# Reading side-chain swaps in a minibinder against a response regulatory domain

How do you cover a hydrophobic patch that has charged and polar groups mixed into it? That is the problem at this site on a response regulatory domain-containing protein from an Acidobacteriota bacterium. A helix and nearby loops put aliphatic side chains and a tyrosine beside arginines, a lysine and exposed backbone. Burying nonpolar surface is generally favorable, but polar groups that lose their water need new partners.

Target sequence: MNLARSAPTLLASAPGAIKASASEIDIRSIPVTRILIVDDNPAVRRYLRAILEQQESWKVCGEARTGAEALHQVLEATPDLVVLDYQMPDLNGVDVARQIAEMFPKLPILMVTLHLSTQLSEAAREAGVRGACAKQDIGSVVEAVDLLLHDKTYFPMNSTAPSA

Starting binder, 72 residues: SLSPEEKEKKFMVVIAQAMGEVHEFVKKNKETMTKEELREQGKKIAEKHGKQLEDTEDFVKSVLQFNEFMIN

Predicted starting complex, target first:
Amino acid sequence: MNLARSAPTLLASAPGAIKASASEIDIRSIPVTRILIVDDNPAVRRYLRAILEQQESWKVCGEARTGAEALHQVLEATPDLVVLDYQMPDLNGVDVARQIAEMFPKLPILMVTLHLSTQLSEAAREAGVRGACAKQDIGSVVEAVDLLLHDKTYFPMNSTAPSA
Amino acid sequence: SLSPEEKEKKFMVVIAQAMGEVHEFVKKNKETMTKEELREQGKKIAEKHGKQLEDTEDFVKSVLQFNEFMIN
């Protein structure tokens, strides 16, 4: 104990101070994953924001209610991942995804849709979508986002891996 | 004593819990219960979780809107 107050404190009883200083610098630069939510239903957007932002390093950087707003927000908010509804008032999500993938081929897109069929899942994959999730399984969105952020896909179709 | 930021974080945790419970309840019971029975349960879920919050009007409204989405 004696060393901290009456002796040089450079090697004080808090070695964590040295590690904490280096760690604090690294922690201050920890990247925040920025997620765009696209869905025309405000309750769905609120739920998605709530479950996604429970992850410490994830932040919803924007919300969009239409396909046109989604395309605008991808440019303005520069997200790291897009959660994209299929059924929107102006454009369907497959067409929006195709346009996003043309502009940003590496930007992962998770489609969340009321009705997920094999046909829709295949169309989404062809458009550049990296994962698809039915809205009745919306609680799985956190797992799906995590997989997509690690360069994996999420297509939970009948225990079959639809990787074609 | 809670800061505005801490209040918002608590709201988001509680609303995720409530909406998550709604999601699971509706998913399990949609084919065996009427929509009115599902609405009544959604109200109970919203009220139960709302007890954790000081201002519940926006919270209850949001949970019930989500319940309607899940039912339909």

All structures here are computed, and every verdict on binding comes from a predicted interface score rather than a measurement. The binder meets the target with helices 1 and 3. Each variant is made from, and compared with, the best design so far, which I call the reference. Swaps are always in the binder.

## F66P

F66, on helix 3, rests against the target's A43 and Y47. With proline there, the binder is predicted to bind far more weakly, and the model cannot place it reliably. Proline removes the aromatic ring and the backbone NH that a helix needs, so both packing and local structure probably suffer.

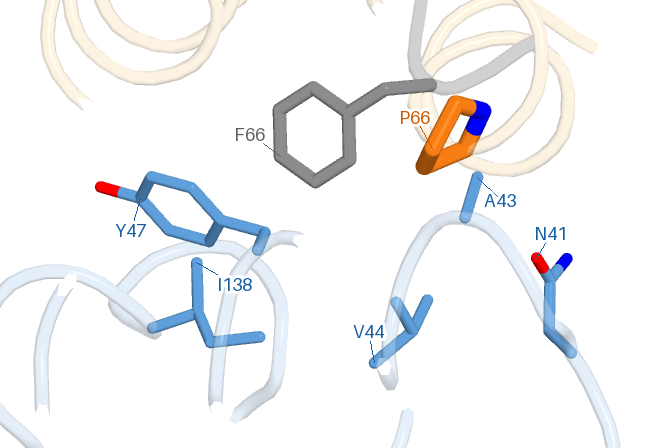
F66P overlaid on the reference pose near target A43, V44 and Y47, with the old side chain gray, the new one orange and target residues blue. The close-ups each come from a single predicted structure, whose polar contacts are dashed; the text goes by what most predictions agree on, which may be fewer bonds.

## M70H

M70, near the end of helix 3, grazes the target's loop residues K135 and Q136. The histidine variant ranks far worse. It yields no trustworthy complex to inspect, but a shorter, more polar side chain may be a poor match for the aliphatic stem of that lysine.

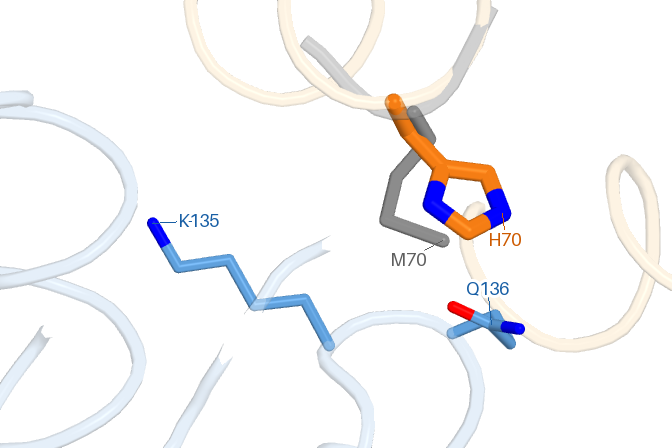
M70H overlaid on the reference pose, beside target K135 and Q136.

## M12E

On helix 1, M12 lies against the target's R49 and A50. Predicted affinity decreases sharply with glutamate. E12 only brushes target A50, and the binder's A16 loses its packing on that same residue. An acid near an arginine looks attractive, but no salt bridge appears, which suggests that this spot needs nonpolar coverage.

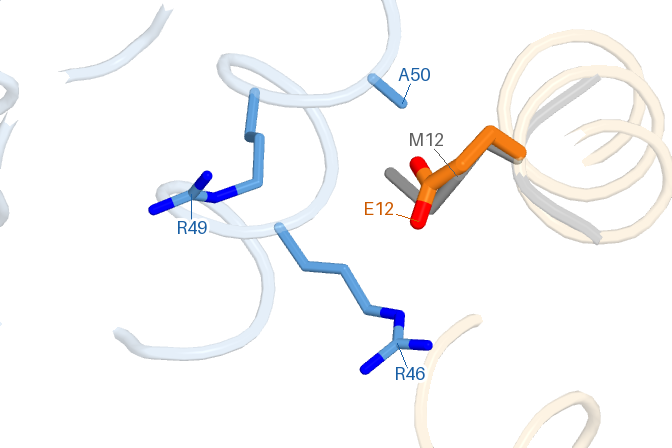
M12E with target R46, R49 and A50.

## A16E/K27M

Both positions are on helix 1, where A16 sits against target A50 and K27 forms a salt bridge with target D137. The pair is far inferior by the score, and no dependable pose emerges. Glutamate may crowd a space suited to alanine, while methionine cannot form the ion pair. This variant cannot separate those effects.

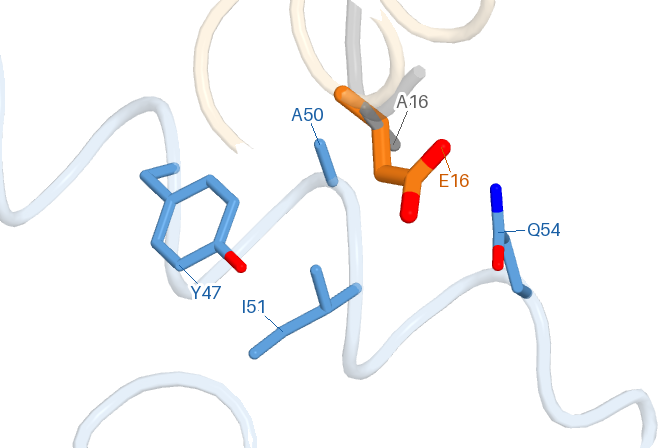
A16E with target Y47, A50, I51 and Q54.

## D58F/F69Y

On helix 3, D58 pairs with the charge of target R46, and F69 nestles against target V44, L114 and K135. This variant is predicted to bind much more weakly. Its placement is uncertain, so there are no new contacts to read. Losing the salt bridge is a plausible cause, though neither swap is tested alone here.

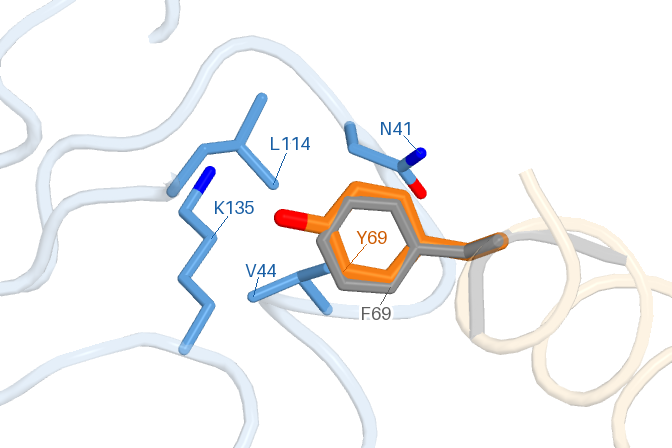
F69Y overlaid on the reference pose, near target N41, V44, L114 and K135.

## M70F

M70, with its marginal contact to target K135 and Q136, now becomes phenylalanine. Predicted affinity increases, and the variant becomes the reference. F70 leans on target K135, while the binder's F66 extends its packing to target V44. A large nonpolar ring probably covers the lysine's methylenes better than either flexible methionine or the smaller, polar histidine.

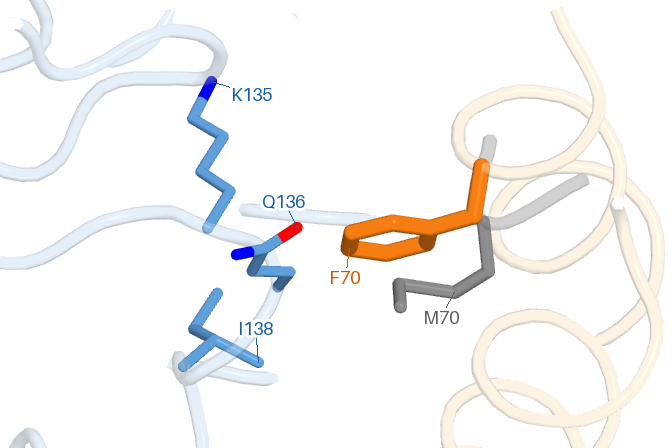
M70F with target K135, Q136 and I138.

## F11W/D58N

These positions share a partner, target R46: F11 on helix 1 packs against it, and D58 on helix 3 supplies the countercharge. The variant ranks far lower and has no reliable pose. Tryptophan may be too bulky, the neutral amide may hold arginine poorly, or both may contribute.

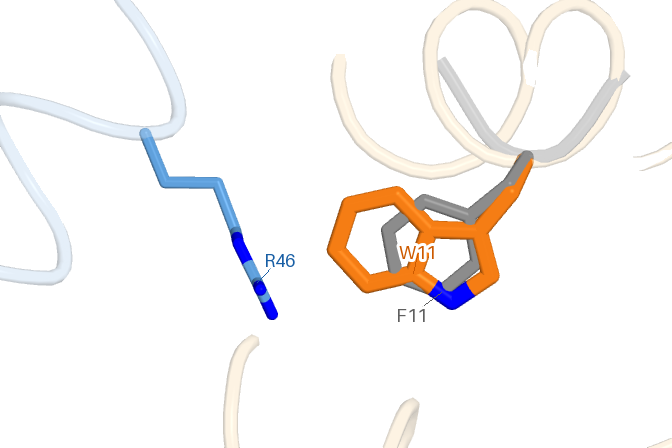
F11W overlaid on the reference pose, beside target R46.

## G20D/Q65E

G20 on helix 1 scarcely reaches target Y47, and Q65 on helix 3 skims target P42 and A43. Together the swaps are predicted to bind more tightly, and both are carried forward.

D20 packs against target Y47 and hydrogen-bonds to it, while E65 stays peripheral, just touching target A43. The tyrosine contact is the more visible explanation, but credit belongs to the pair. The salt bridge from binder K27 to target D137 disappears, so it seems dispensable in this setting.

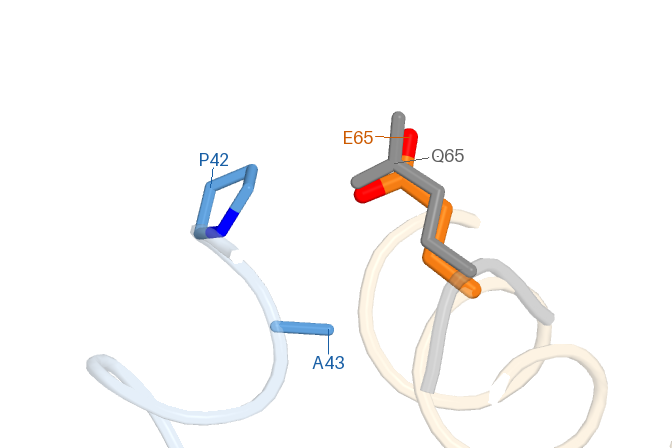
Q65E with target P42 and A43.

## D20M/F69T

In the new reference, D20 holds target Y47 and F69 covers target V44, L114 and K135. Replacing both causes a large decrease in predicted affinity.

M20 still lies against the tyrosine but has no hydrogen bond to it. T69 keeps target V44 and hydrogen-bonds to target N41, while giving up L114 and K135. Elsewhere, binder H23 gains a hydrogen bond to the target's K135 backbone, and binder K27 recovers its salt bridge with target D137. These polar gains apparently cannot offset what the two swaps remove.

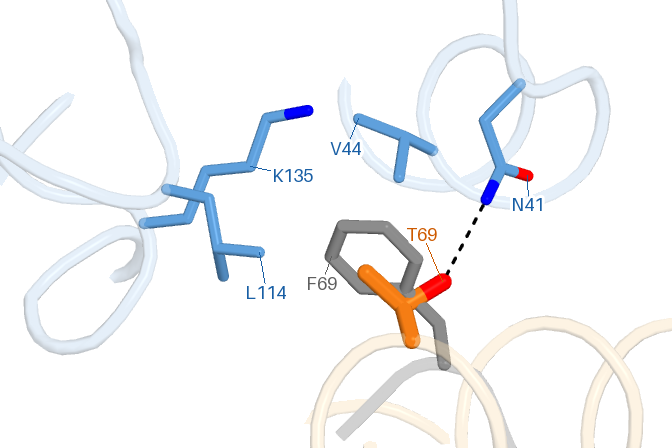
F69T with target N41, V44, L114 and K135.

## F69W

Here only F69 changes, in its niche against target V44, L114 and K135. Tryptophan is inferior by the score. It contacts target N41, V44, K135 and I138 and makes a backbone hydrogen bond with K135, but no longer packs against L114. The larger ring probably sits differently, and its wider reach need not mean a better fit.

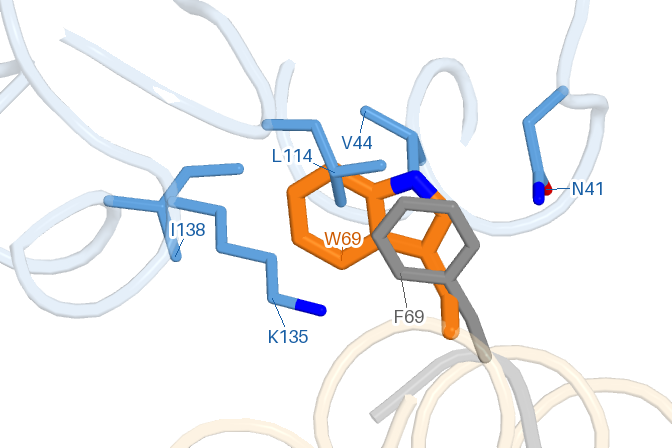
F69W with target N41, V44, L114, K135 and I138.

## D20F

D20 offers target Y47 both packing and a hydrogen bond. With phenylalanine in its place, the design ranks far worse. F20 hardly meets the tyrosine, so no useful ring stacking replaces the lost contacts. The position seems to suit a compact hydrogen-bond acceptor, which also fits the variant containing D20M.

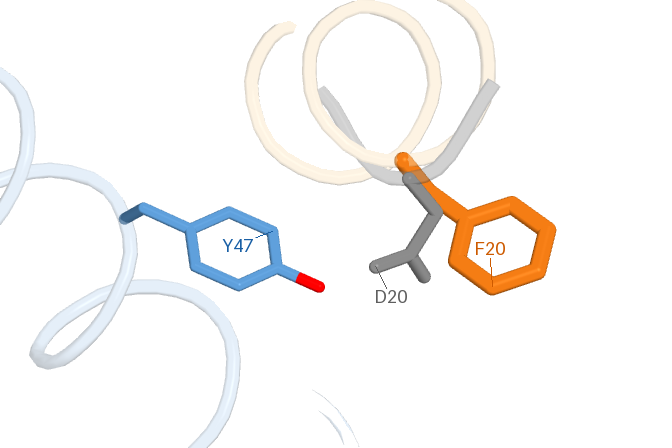
D20F beside target Y47.

## F69Y

F69, still against target V44, L114 and K135, gains a hydroxyl, this time with no accompanying swap. The variant is superior by the score and becomes the reference.

Y69 keeps those packing partners, adds target N41 and hydrogen-bonds to target K135. The binder's H23 also gains a hydrogen bond to that lysine's backbone. Tyrosine likely preserves the fit of the phenyl ring while satisfying a polar neighbor. In hindsight, D58F is the likelier culprit in D58F/F69Y, although the background has changed since then.

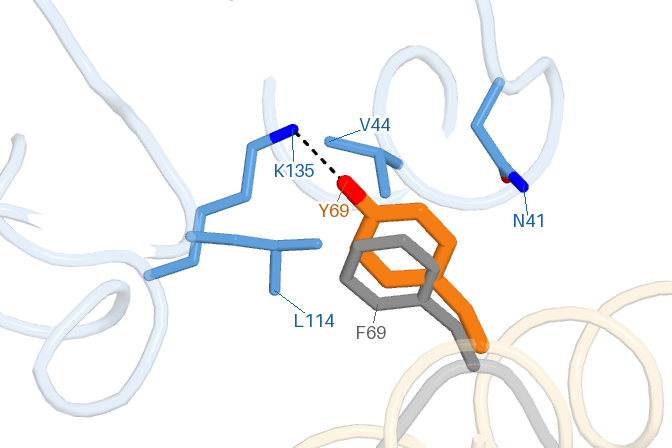
F69Y with target N41, V44, L114 and K135.

## S62T/E65Q

On helix 3, S62 hydrogen-bonds to target R46, and E65 lightly touches target P42 and A43. Predicted affinity decreases steeply, and the model settles on no convincing complex. Threonine's branched side chain may disturb the helix or the hydrogen bond, and restoring glutamine removes a negative charge near a basic site. Either could matter, conservative as both swaps look.

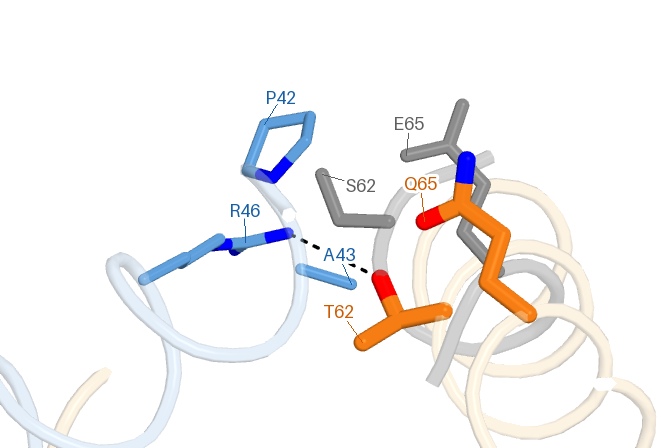
S62T/E65Q with target P42, A43 and R46.

## M12L

M12 covers target R49 and A50. With leucine the design ranks about the same, so the reference keeps methionine. L12 retains packing on target A50 and makes a backbone hydrogen bond with target Q54, which the binder's V13 now contacts too. Set beside M12E, this suggests that nonpolar character matters more here than exact shape.

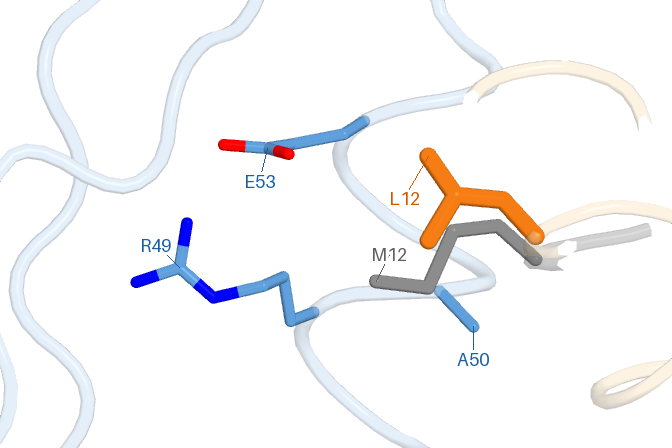
M12L with target R49, A50 and E53.

## D58E

This swap lengthens D58, the salt-bridge partner of target R46, by a methylene. Predicted affinity is essentially unchanged, and aspartate stays. E58 forms the same salt bridge. The charge appears to matter more than the length, consistent with the poor ranks of both double variants that neutralize this position.

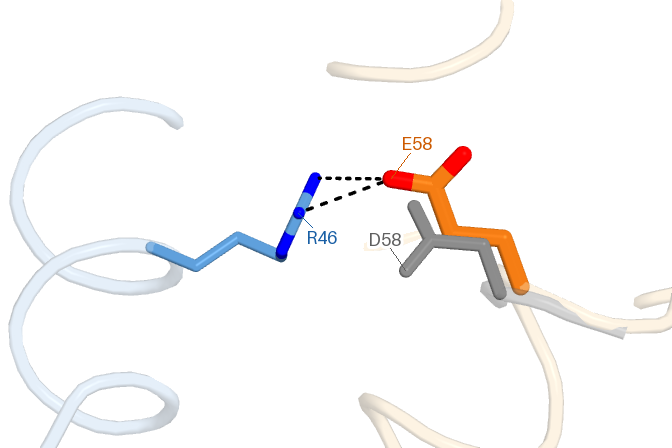
D58E beside target R46.

## M19N/E65I

M19 on helix 1 presses against target Y47, while E65 sits at the edge of target P42 and A43. The variant is predicted to bind far more weakly and cannot be placed with confidence. Asparagine probably covers the tyrosine poorly, and isoleucine removes an acid. Both variants that replace E65 fare badly, but each carries another swap, so its own role remains unresolved.

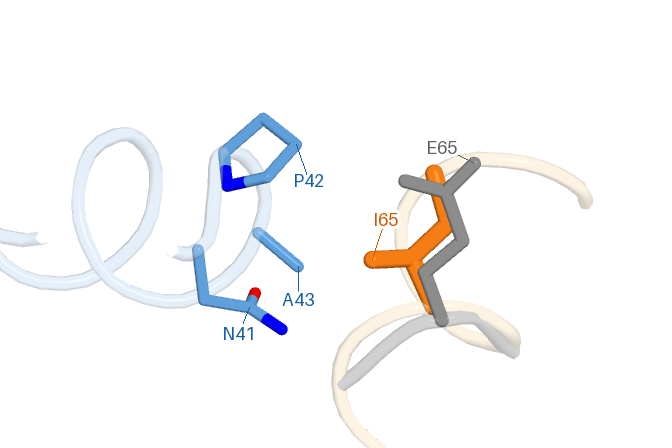
E65I overlaid on the reference pose, near target N41, P42 and A43.

## H23K

H23 on helix 1 hydrogen-bonds to the backbone of target K135 and rests against target Q136. The lysine variant ranks lower. K23 bonds to the target's Q136 backbone instead and packs against target I138, while binder K27 loses its own hydrogen bond to that backbone. The longer side chain may displace its neighbor and fit the loop less well than the compact ring.

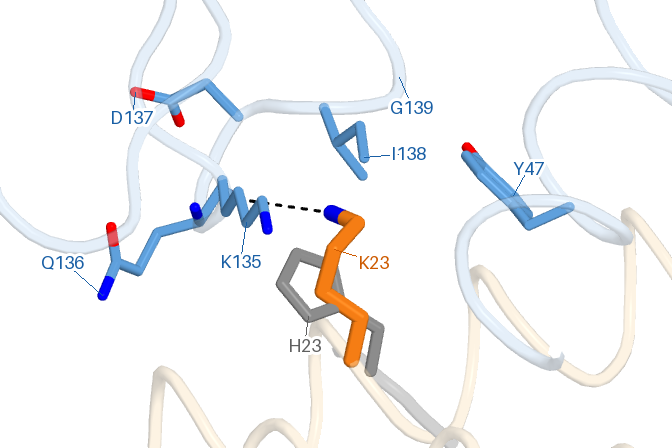
H23K with target Y47 and the stretch from K135 to G139.

## A16V/K27P

In the reference, A16 makes glancing contact with target Y47, A50, I51 and Q54, and K27 hydrogen-bonds to the target's Q136 backbone. The variant is far inferior by the score, with no credible pose. Valine may crowd the target helix, while proline removes the lysine's hydrogen bond and could distort binder helix 1. The blame cannot be assigned to either alone.

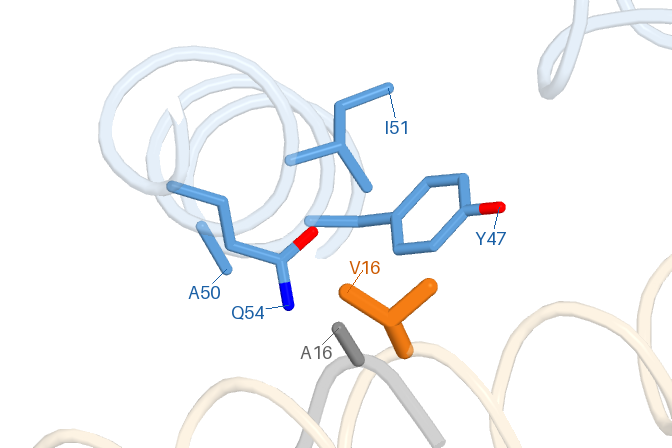
A16V with target Y47, A50, I51 and Q54.

## The resulting design: G20D/Q65E/F69Y/M70F

The best design overall is the reference established by the single F69Y swap, which also carries M70F and G20D/Q65E. It ranks far higher than the start, and its interface is predicted with confidence.

Final sequence: SLSPEEKEKKFMVVIAQAMDEVHEFVKKNKETMTKEELREQGKKIAEKHGKQLEDTEDFVKSVLEFNEYFIN

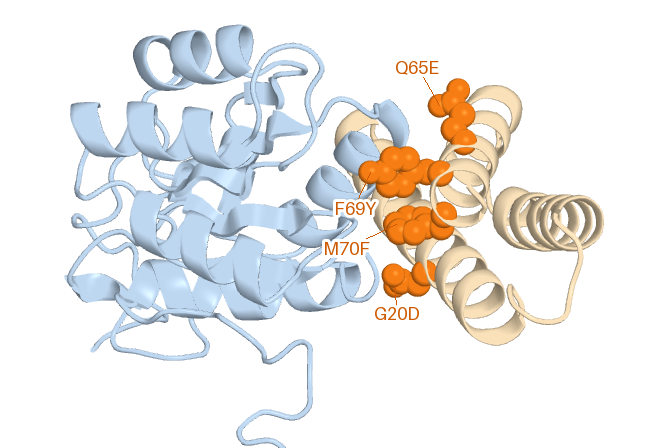
The whole final complex, with the target pale blue, the binder pale orange and the side chains that differ from the start as orange spheres.

## What this target wants from a binder

Along the target helix, the predictions favor nonpolar coverage with well-placed polar partners. Target R46 is flanked by binder F11 and I15, hydrogen-bonded by S62 and paired with an acid at 58, where aspartate and glutamate both serve. Target A50 suits methionine or leucine at binder position 12. Target Y47 takes packing from binder M19 and F66 and a hydrogen bond from a short acceptor, D20.

Toward the target's loops, the predictions favor rings. At binder position 69, tyrosine ranks above phenylalanine, and phenylalanine above tryptophan. Binder F70 covers target K135, and histidine is preferred to lysine at binder position 23, facing the loop backbone.

Single swaps argue against proline at binder position 66, glutamate at 12, phenylalanine at 20 and histidine at 70. Paired swaps suggest, less firmly, keeping binder position 16 small, keeping 58 and 65 acidic, and leaving F11, M19, K27 and S62 alone. Avoid trading established packing for a new hydrogen bond: the variants that rank higher here keep their nonpolar contacts and build on them.